The target is the RNA-binding protein EDD69_11650.

Target sequence: MSYEKVSQAEKIVVGTKQTVRALKEGKVQEVVVAEDADPAIVDKVISLANENNIPVLKVDSMKKLGKVCGIQVGAATVGIIR

Starting binder sequence: DKELEEIREEVRDELKEFAAYEKGKKEFIFNVNFLFLFKGRFLRIFVRARMTRDSKGEIEVDILRMRVEPDNQ

Here is the predicted structure of the unmutated complex.
């Protein structure tokens, strides 16, 4: 389950800008995006992950994704770091 | 120091993205511990911040406290 992958990961970055930066630097193992996020926010990170052959996993809720990341706010994008 | 200020500004921007999805809140204080990629290296950031939302929906984030450690793992 994709939420469990986030909660069990040793290293994650949270947020779209940080995930894009990590993708460009070749540090990302997997990307997790929330389906209820604004497509304008997540589409570019999805495209970049696909270009780099990095799996994109989807979860249904920004609120829950933020919770499993240990932040008190929602998260649209998480990068799981190698 | 100039590097620390750069880190603070980037962190503020990231926190604004998170806060944009919080509906119904006009002000709250929160603590976050996260990994942050900066100039090719990972830093562990411990931040206490206040989010405020004005009547127009504009979000401001004020960093109240921030501690930065290298991630040497």
């Amino acid at each position: 389950m994709s939420y469990e992958k986030v909660s069990q990961a040793e290293k994650i970055v949270v947020g779209t800008k940080q995930t894009v930066r990590a993708l460009k630097e070749g540090k990302v193992q997997e990307v997790v995006v929330a389906e209820d996020a604004d497509p304008a926010i997540v589409d570019k990170v999805i495209s970049l992950a696909n270009e780099n052959n990095i799996p994109v996993l989807k979860v249904d809720s920004m609120k829950k994704l933020g919770k499993v990341c240990g932040i008190q706010v929602g998260a649209a994008t998480v990068g799981i770091i190698r | 120091d100039k590097e620390l200020e750069e880190i603070r500004e980037e962190v503020r921007d990231e926190l604004k993205e998170f806060a944009a999805y919080e509906k119904g809140k006009k002000e709250f204080i929160f603590n976050v511990n996260f990994l942050f990629l900066f100039k090719g290296r990972f830093l562990r950031i411990f931040v206490r911040a206040r989010m405020t939302r004005d009547s127009k929906g504009e979000i401001e984030v004020d960093i109240l406290r921030m501690r930065v450690e290298p991630d040497n793992q």

Every structure and binding effect described here is computed, not measured.

## Candidate 1

Binder Leu35 rests against target Lys11, which binder Gln73 only grazes. What do the substitutions L35V and Q73E do to affinity?

Prediction: They leave it about unchanged. Both new residues keep these contacts, so valine seems sufficient here. The starting binder remains the parent sequence, the design on which the next candidate is built.

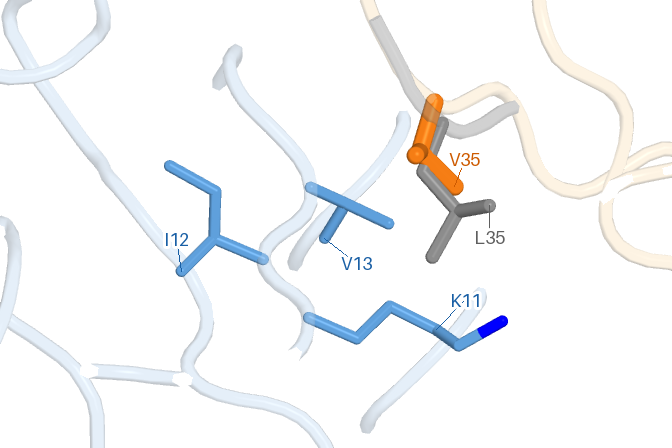
L35V beside target Lys11, Ile12 and Val13, with the old side chain gray, the new one orange and the target blue. These views use one predicted model apiece and draw its polar contacts as dashes; the text goes by what most predictions agree on, which may be fewer bonds.

## Candidate 2

Binder Glu14 lies against target Gly15 and Gln18, and binder Phe36 also meets Gln18. Are E14Y and F36L tolerated without loss of affinity?

Prediction: Yes, with affinity about the same. Tyr14 touches target Val14 and Gln18 and hydrogen-bonds to the Val14 backbone, while Leu36 still reaches Gln18. The exchange appears even, and neither substitution is kept.

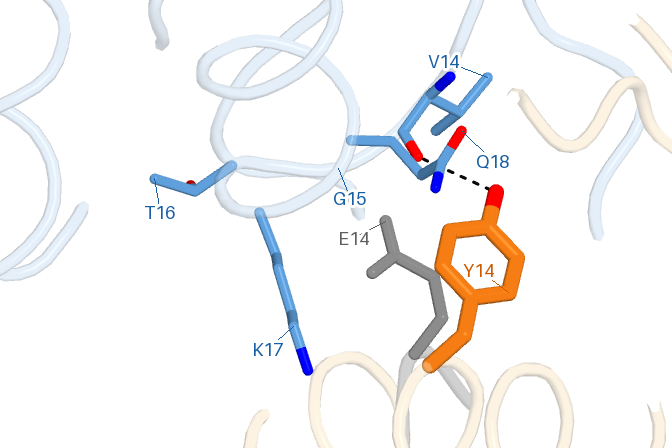
E14Y beside target Val14, Gly15 and Gln18.

## Candidate 3

Binder Glu14 contacts target Gly15 and Gln18, and Tyr21 covers target Ile41, Met62 and Ala76. Binder Leu37 nestles among target Arg21, Ala22, Glu25 and Lys27. Do E14N, Y21F and L37N tend to improve or spoil binding?

Prediction: They tend to spoil it. Asn14 hydrogen-bonds to the target's Val14 backbone and Asn37 to its Glu25, but all three positions lose packing, which probably outweighs those bonds.

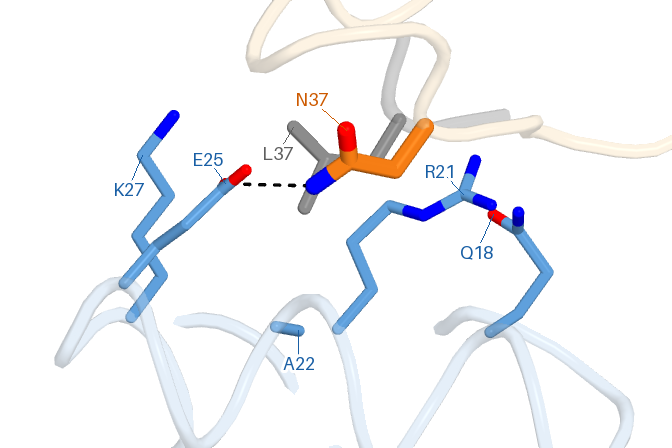
L37N among target Arg21, Ala22, Glu25 and Lys27.

## Candidate 4

Binder Phe18 touches target Val14, Gly15, Ile71 and Val73, Tyr21 covers target Ile41, Met62 and Ala76, and Asn31 makes a backbone hydrogen bond to target Gln72. What do F18L, Y21F and N31R do to affinity?

Prediction: They raise it, giving a new parent sequence. Leu18 fits against target Val14, Val73 and Ala75, Phe21 adds target Gly74 and Ala75 to tyrosine's contacts, and Arg31 preserves the backbone bond. Binder Glu14 gains a hydrogen bond to the target's Thr16 backbone. Phe21 hardly reaches the target in candidate 3, so its fit probably depends on the accompanying substitutions.

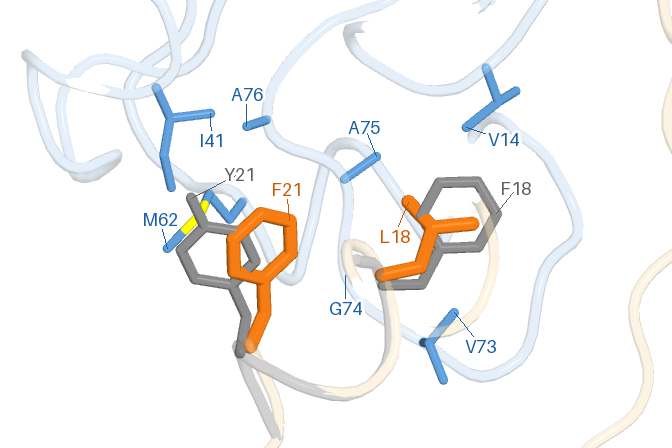
Y21F and F18L with target Val14, Ile41, Met62 and Val73 through Ala76.

## Candidate 5

Binder Ala19 grazes target Val73, which binder Phe30 leans on, and Leu37 contacts target Arg21, Ala22, Glu25 and Lys27. Are A19V, F30R and L37R tolerated?

Prediction: No, much affinity is lost. Val19 and Arg30 both touch target Val73. Arg37 forms a salt bridge with target Glu25 but leaves Ala22 and sits near the positive Lys27, so repulsion and poorer packing may contribute.

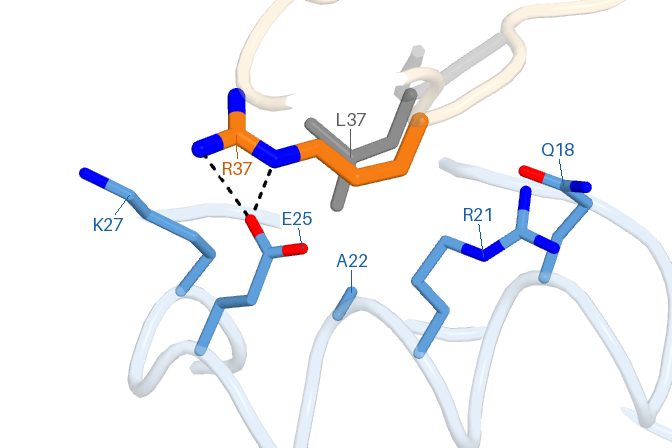
L37R among target Ala22, Glu25 and Lys27.

## Candidate 6

Binder Glu9, in the helix, and Ser55, in a loop, make no lasting target contact. Do E9D and S55K improve or spoil binding?

Prediction: They seem to do neither, probably because both positions stay outside the interface. The parent sequence stands.

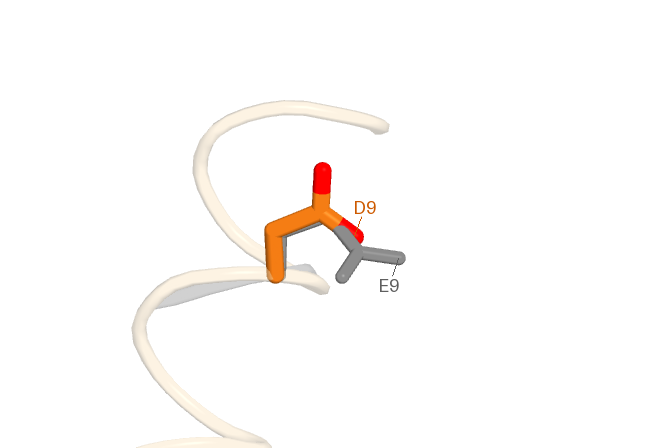
E9D, with no target residue nearby.

## Candidate 7

Binder Glu14 hydrogen-bonds to the target's Thr16 backbone, Phe28 rests on target Val73, and Asn33 brushes target Ile71. How do E14L, F28V and N33Y affect affinity?

Prediction: They lower it sharply. The binder cannot be placed reliably, so contacts offer no explanation, though a leucine side chain cannot supply glutamate's hydrogen bond.

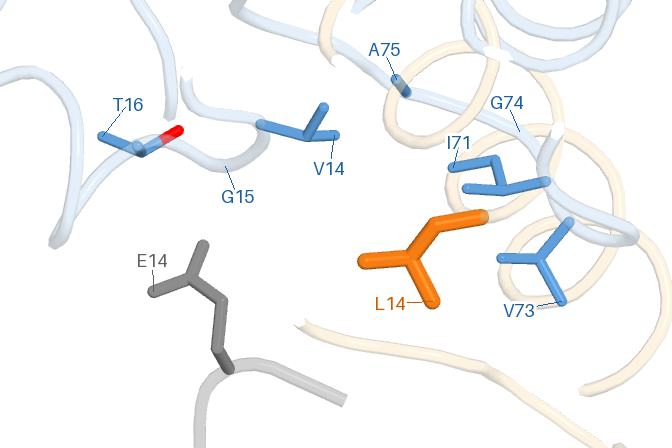
E14L overlaid on the parent sequence's pose, near target Val14, Gly15 and Thr16.

## Candidate 8

Binder Glu14 engages target Gly15, Thr16 and Gln18, while Leu37 spans target Arg21, Ala22, Glu25 and Lys27. Does affinity survive E14M and L37E?

Prediction: No, it falls steeply. Met14 only skims the target. Glu37 pairs with target Arg21 but approaches the negative Glu25. With both charges present, this patch may repel either kind of charged side chain.

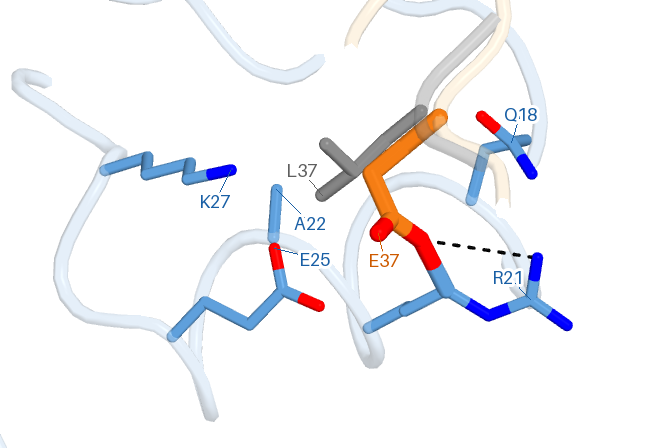
L37E among target Arg21, Glu25 and Lys27.

## Candidate 9

Binder Leu35 lies against target Lys11, and binder Asp71 forms a salt bridge with it. Do L35A and D71L help or harm binding?

Prediction: They tend to harm it. Ala35 makes only glancing contacts, and Leu71 touches the lysine without pairing with its charge. Either loss could be responsible.

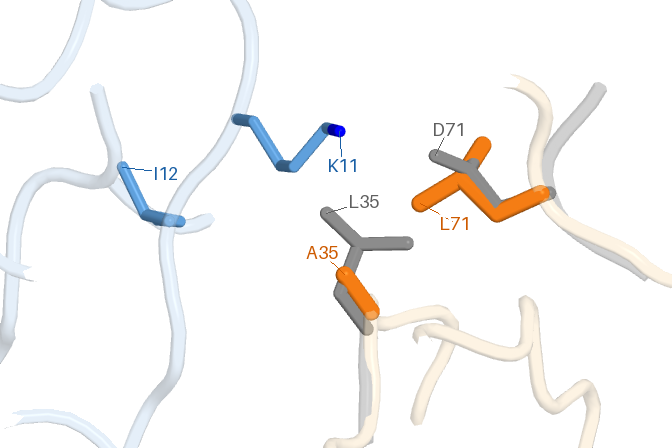
L35A and D71L beside target Lys11 and Ile12.

## Candidate 10

Binder Asp13 forms a salt bridge with target Lys17, and Phe42 covers target Val13, Lys27 and Ile81. What do D13E and F42L do to affinity?

Prediction: They lower it. Glu13 loses the bridge despite keeping the charge, and Leu42 scarcely reaches the target, suggesting that side-chain size matters.

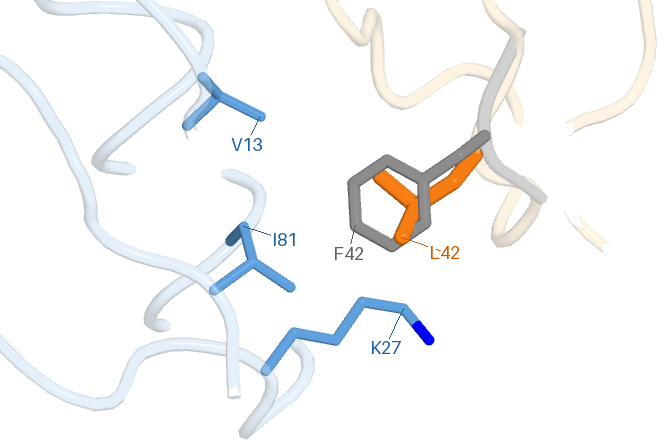
F42L beside target Val13, Lys27 and Ile81.

## Candidate 11

Along the binder's first strand, Phe30 contacts target Val73, Phe34 grazes target Val14, and Phe36 meets target Gln18. Are F30R, F34L and F36M tolerated?

Prediction: No, affinity is lost. Met36 keeps its contact, Leu34 has no steady one, and Arg30 shifts to target Gln72. Binder Phe28 also leaves target Val73, so uncovering that hydrophobic residue is a plausible cause.

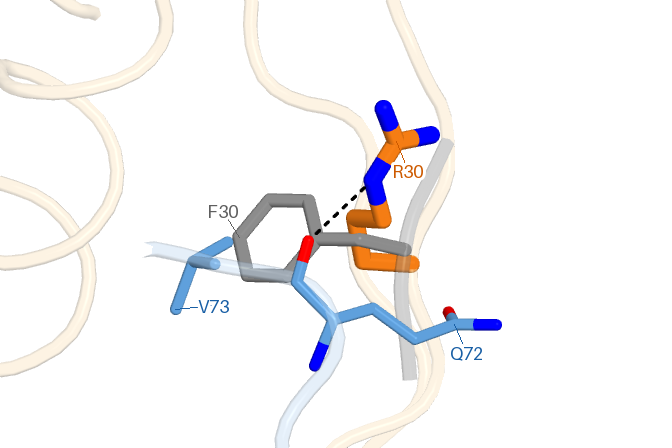
F30R beside target Gln72 and Val73.

## Candidate 12

Binder Asp1, at the chain's start, and Ile59, in the third strand, have no steady target partner. Do D1S and I59V improve or spoil binding?

Prediction: They tend to improve it, and this becomes the parent sequence. Neither new residue engages the target, so contacts do not explain the gain.

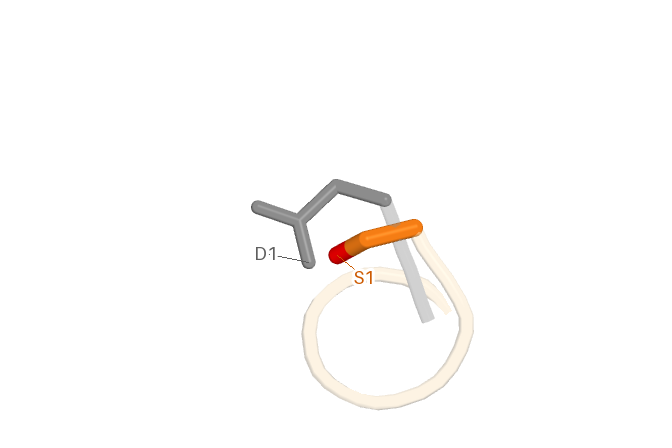
D1S, with no target residue nearby.

## Candidate 13

Binder Glu14 touches target Gly15, Lys17 and Gln18 and hydrogen-bonds to the Thr16 backbone. Binder Phe34 brushes target Val14, while binder Phe46, in the second strand, lies outside the interface. What do E14N, F34I and F46K do to affinity?

Prediction: They lower it greatly, and no trustworthy complex emerges. Asparagine may be too short to replace glutamate, or Lys46 may disturb the binder's fold.

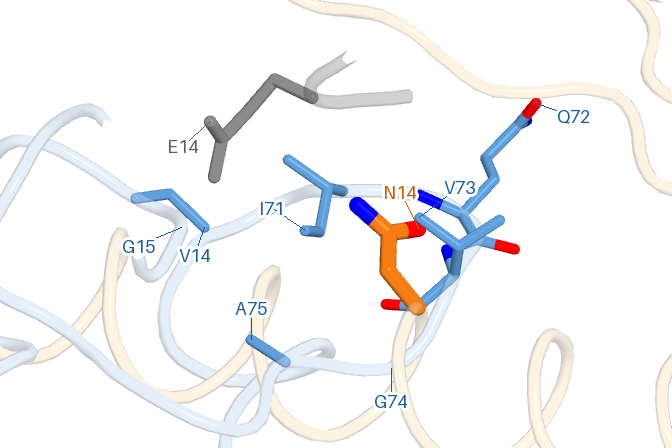
E14N overlaid on the parent sequence's pose, near target Val14, Gly15 and Val73.

## Candidate 14

Binder Asp13 pairs with target Lys17, Glu17 hydrogen-bonds to target Thr16, and Glu22 skims the target loop around Val73. Are D13N, E17R and E22L tolerated?

Prediction: No, affinity drops sharply. Leu22 settles against target Val73, but the salt bridge and the bonds to target Thr16 disappear. Binder Arg17 lies near target Lys17, probably adding repulsion.

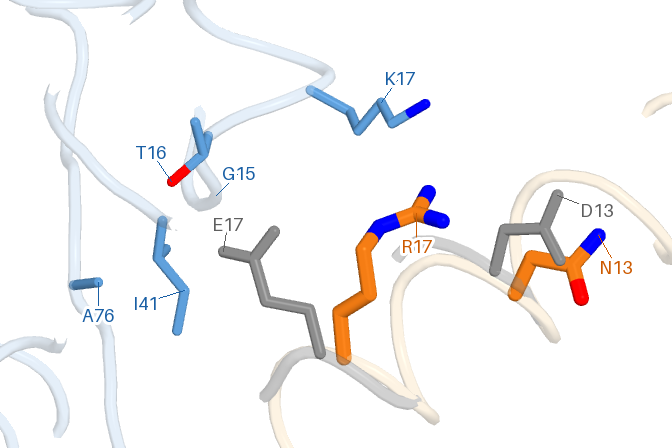
E17R and D13N beside target Thr16 and Lys17.

## Candidate 15

Binder Glu14 engages target Gly15 through Gln18, and Ile29 grazes target Gln72. Do E14N and I29V strengthen or weaken binding?

Prediction: They weaken it severely, leaving the binder's placement uncertain. Since I29V is conservative, suspicion falls on E14N.

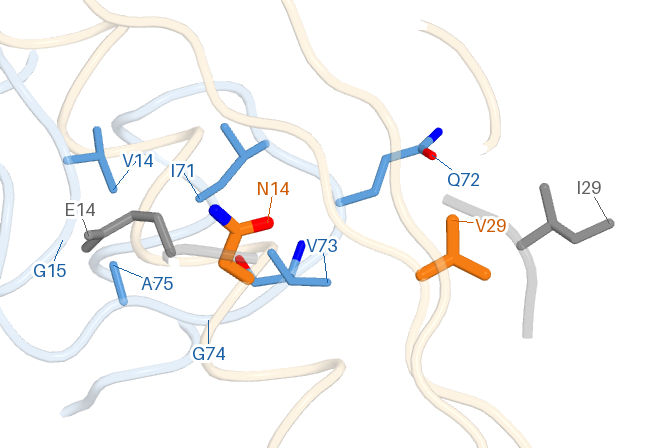
E14N and I29V overlaid on the parent sequence's pose, near target Gly15 and Gln72.

## Candidate 16

Binder Glu17 hydrogen-bonds to target Thr16, Glu22 brushes target Gln72 through Gly74, and Phe42 covers target Lys27 and Ile81. How do E17D, E22I and F42L change affinity?

Prediction: They lower it greatly. Asp17 trades the bonds to target Thr16 for a salt bridge with target Lys17, Ile22 meets target Val73, and Leu42 makes only faint contact. The new bridge apparently cannot offset the losses.

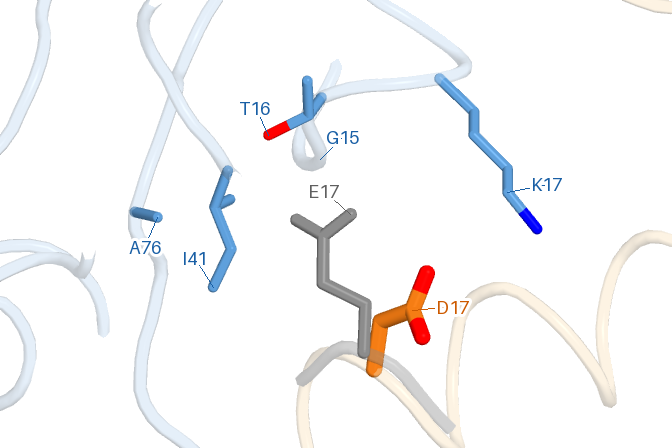
E17D beside target Thr16 and Lys17.

## Candidate 17

Binder Glu14 sits against target Gly15 through Gln18, whereas the binder's loop residue Lys39 has no steady target contact. Are E14N and K39R tolerated?

Prediction: No, much affinity is lost, and no reliable bound arrangement appears. K39R is mild, which again implicates E14N, although it is never tested alone.

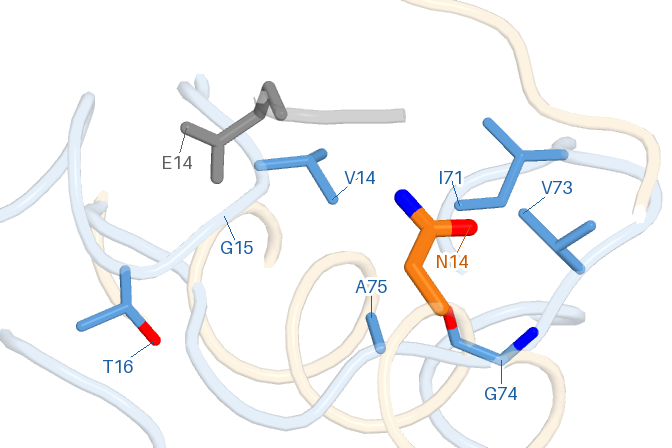
E14N overlaid on the parent sequence's pose, near target Val14, Gly15 and Thr16.

## What the target wants

The best design is candidate 12, which carries D1S, F18L, Y21F, N31R and I59V and is predicted to bind far better than the start.

Final binder sequence: SKELEEIREEVRDELKELAAFEKGKKEFIFRVNFLFLFKGRFLRIFVRARMTRDSKGEVEVDILRMRVEPDNQ

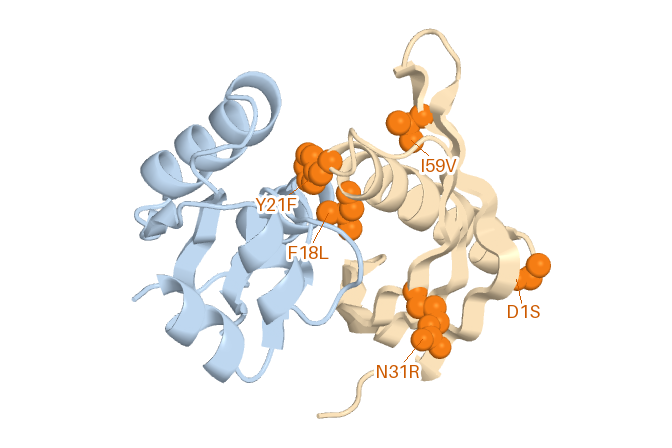
The final complex, with the target pale blue, the binder pale orange and the substituted side chains as orange spheres.

Because the substitutions come in groups, preferences at single positions are inferred. On the binder's helix, the predictions favor Asp13 opposite target Lys17, with Glu14 and Glu17 hydrogen-bonding to target Thr16. Position 14 seems to need both packing and a hydrogen bond, which tyrosine also supplies in candidate 2. Hydrophobic Leu18 and Phe21 suit the target's surface around Val14, Ile41, Met62 and Ala75.

Elsewhere in the binder, they favor Phe28 and Phe30 over target Val73, nonpolar Leu37 amid target Arg21, Glu25 and Lys27, and bulky Phe42 against target Ile81. Target Lys11 is best met by binder Asp71 and leucine or valine at position 35.

The predictions discourage asparagine, leucine or methionine at binder position 14, a shorter or positive side chain at 17, arginine at 30, polar or charged residues at 37, and a smaller side chain at 42.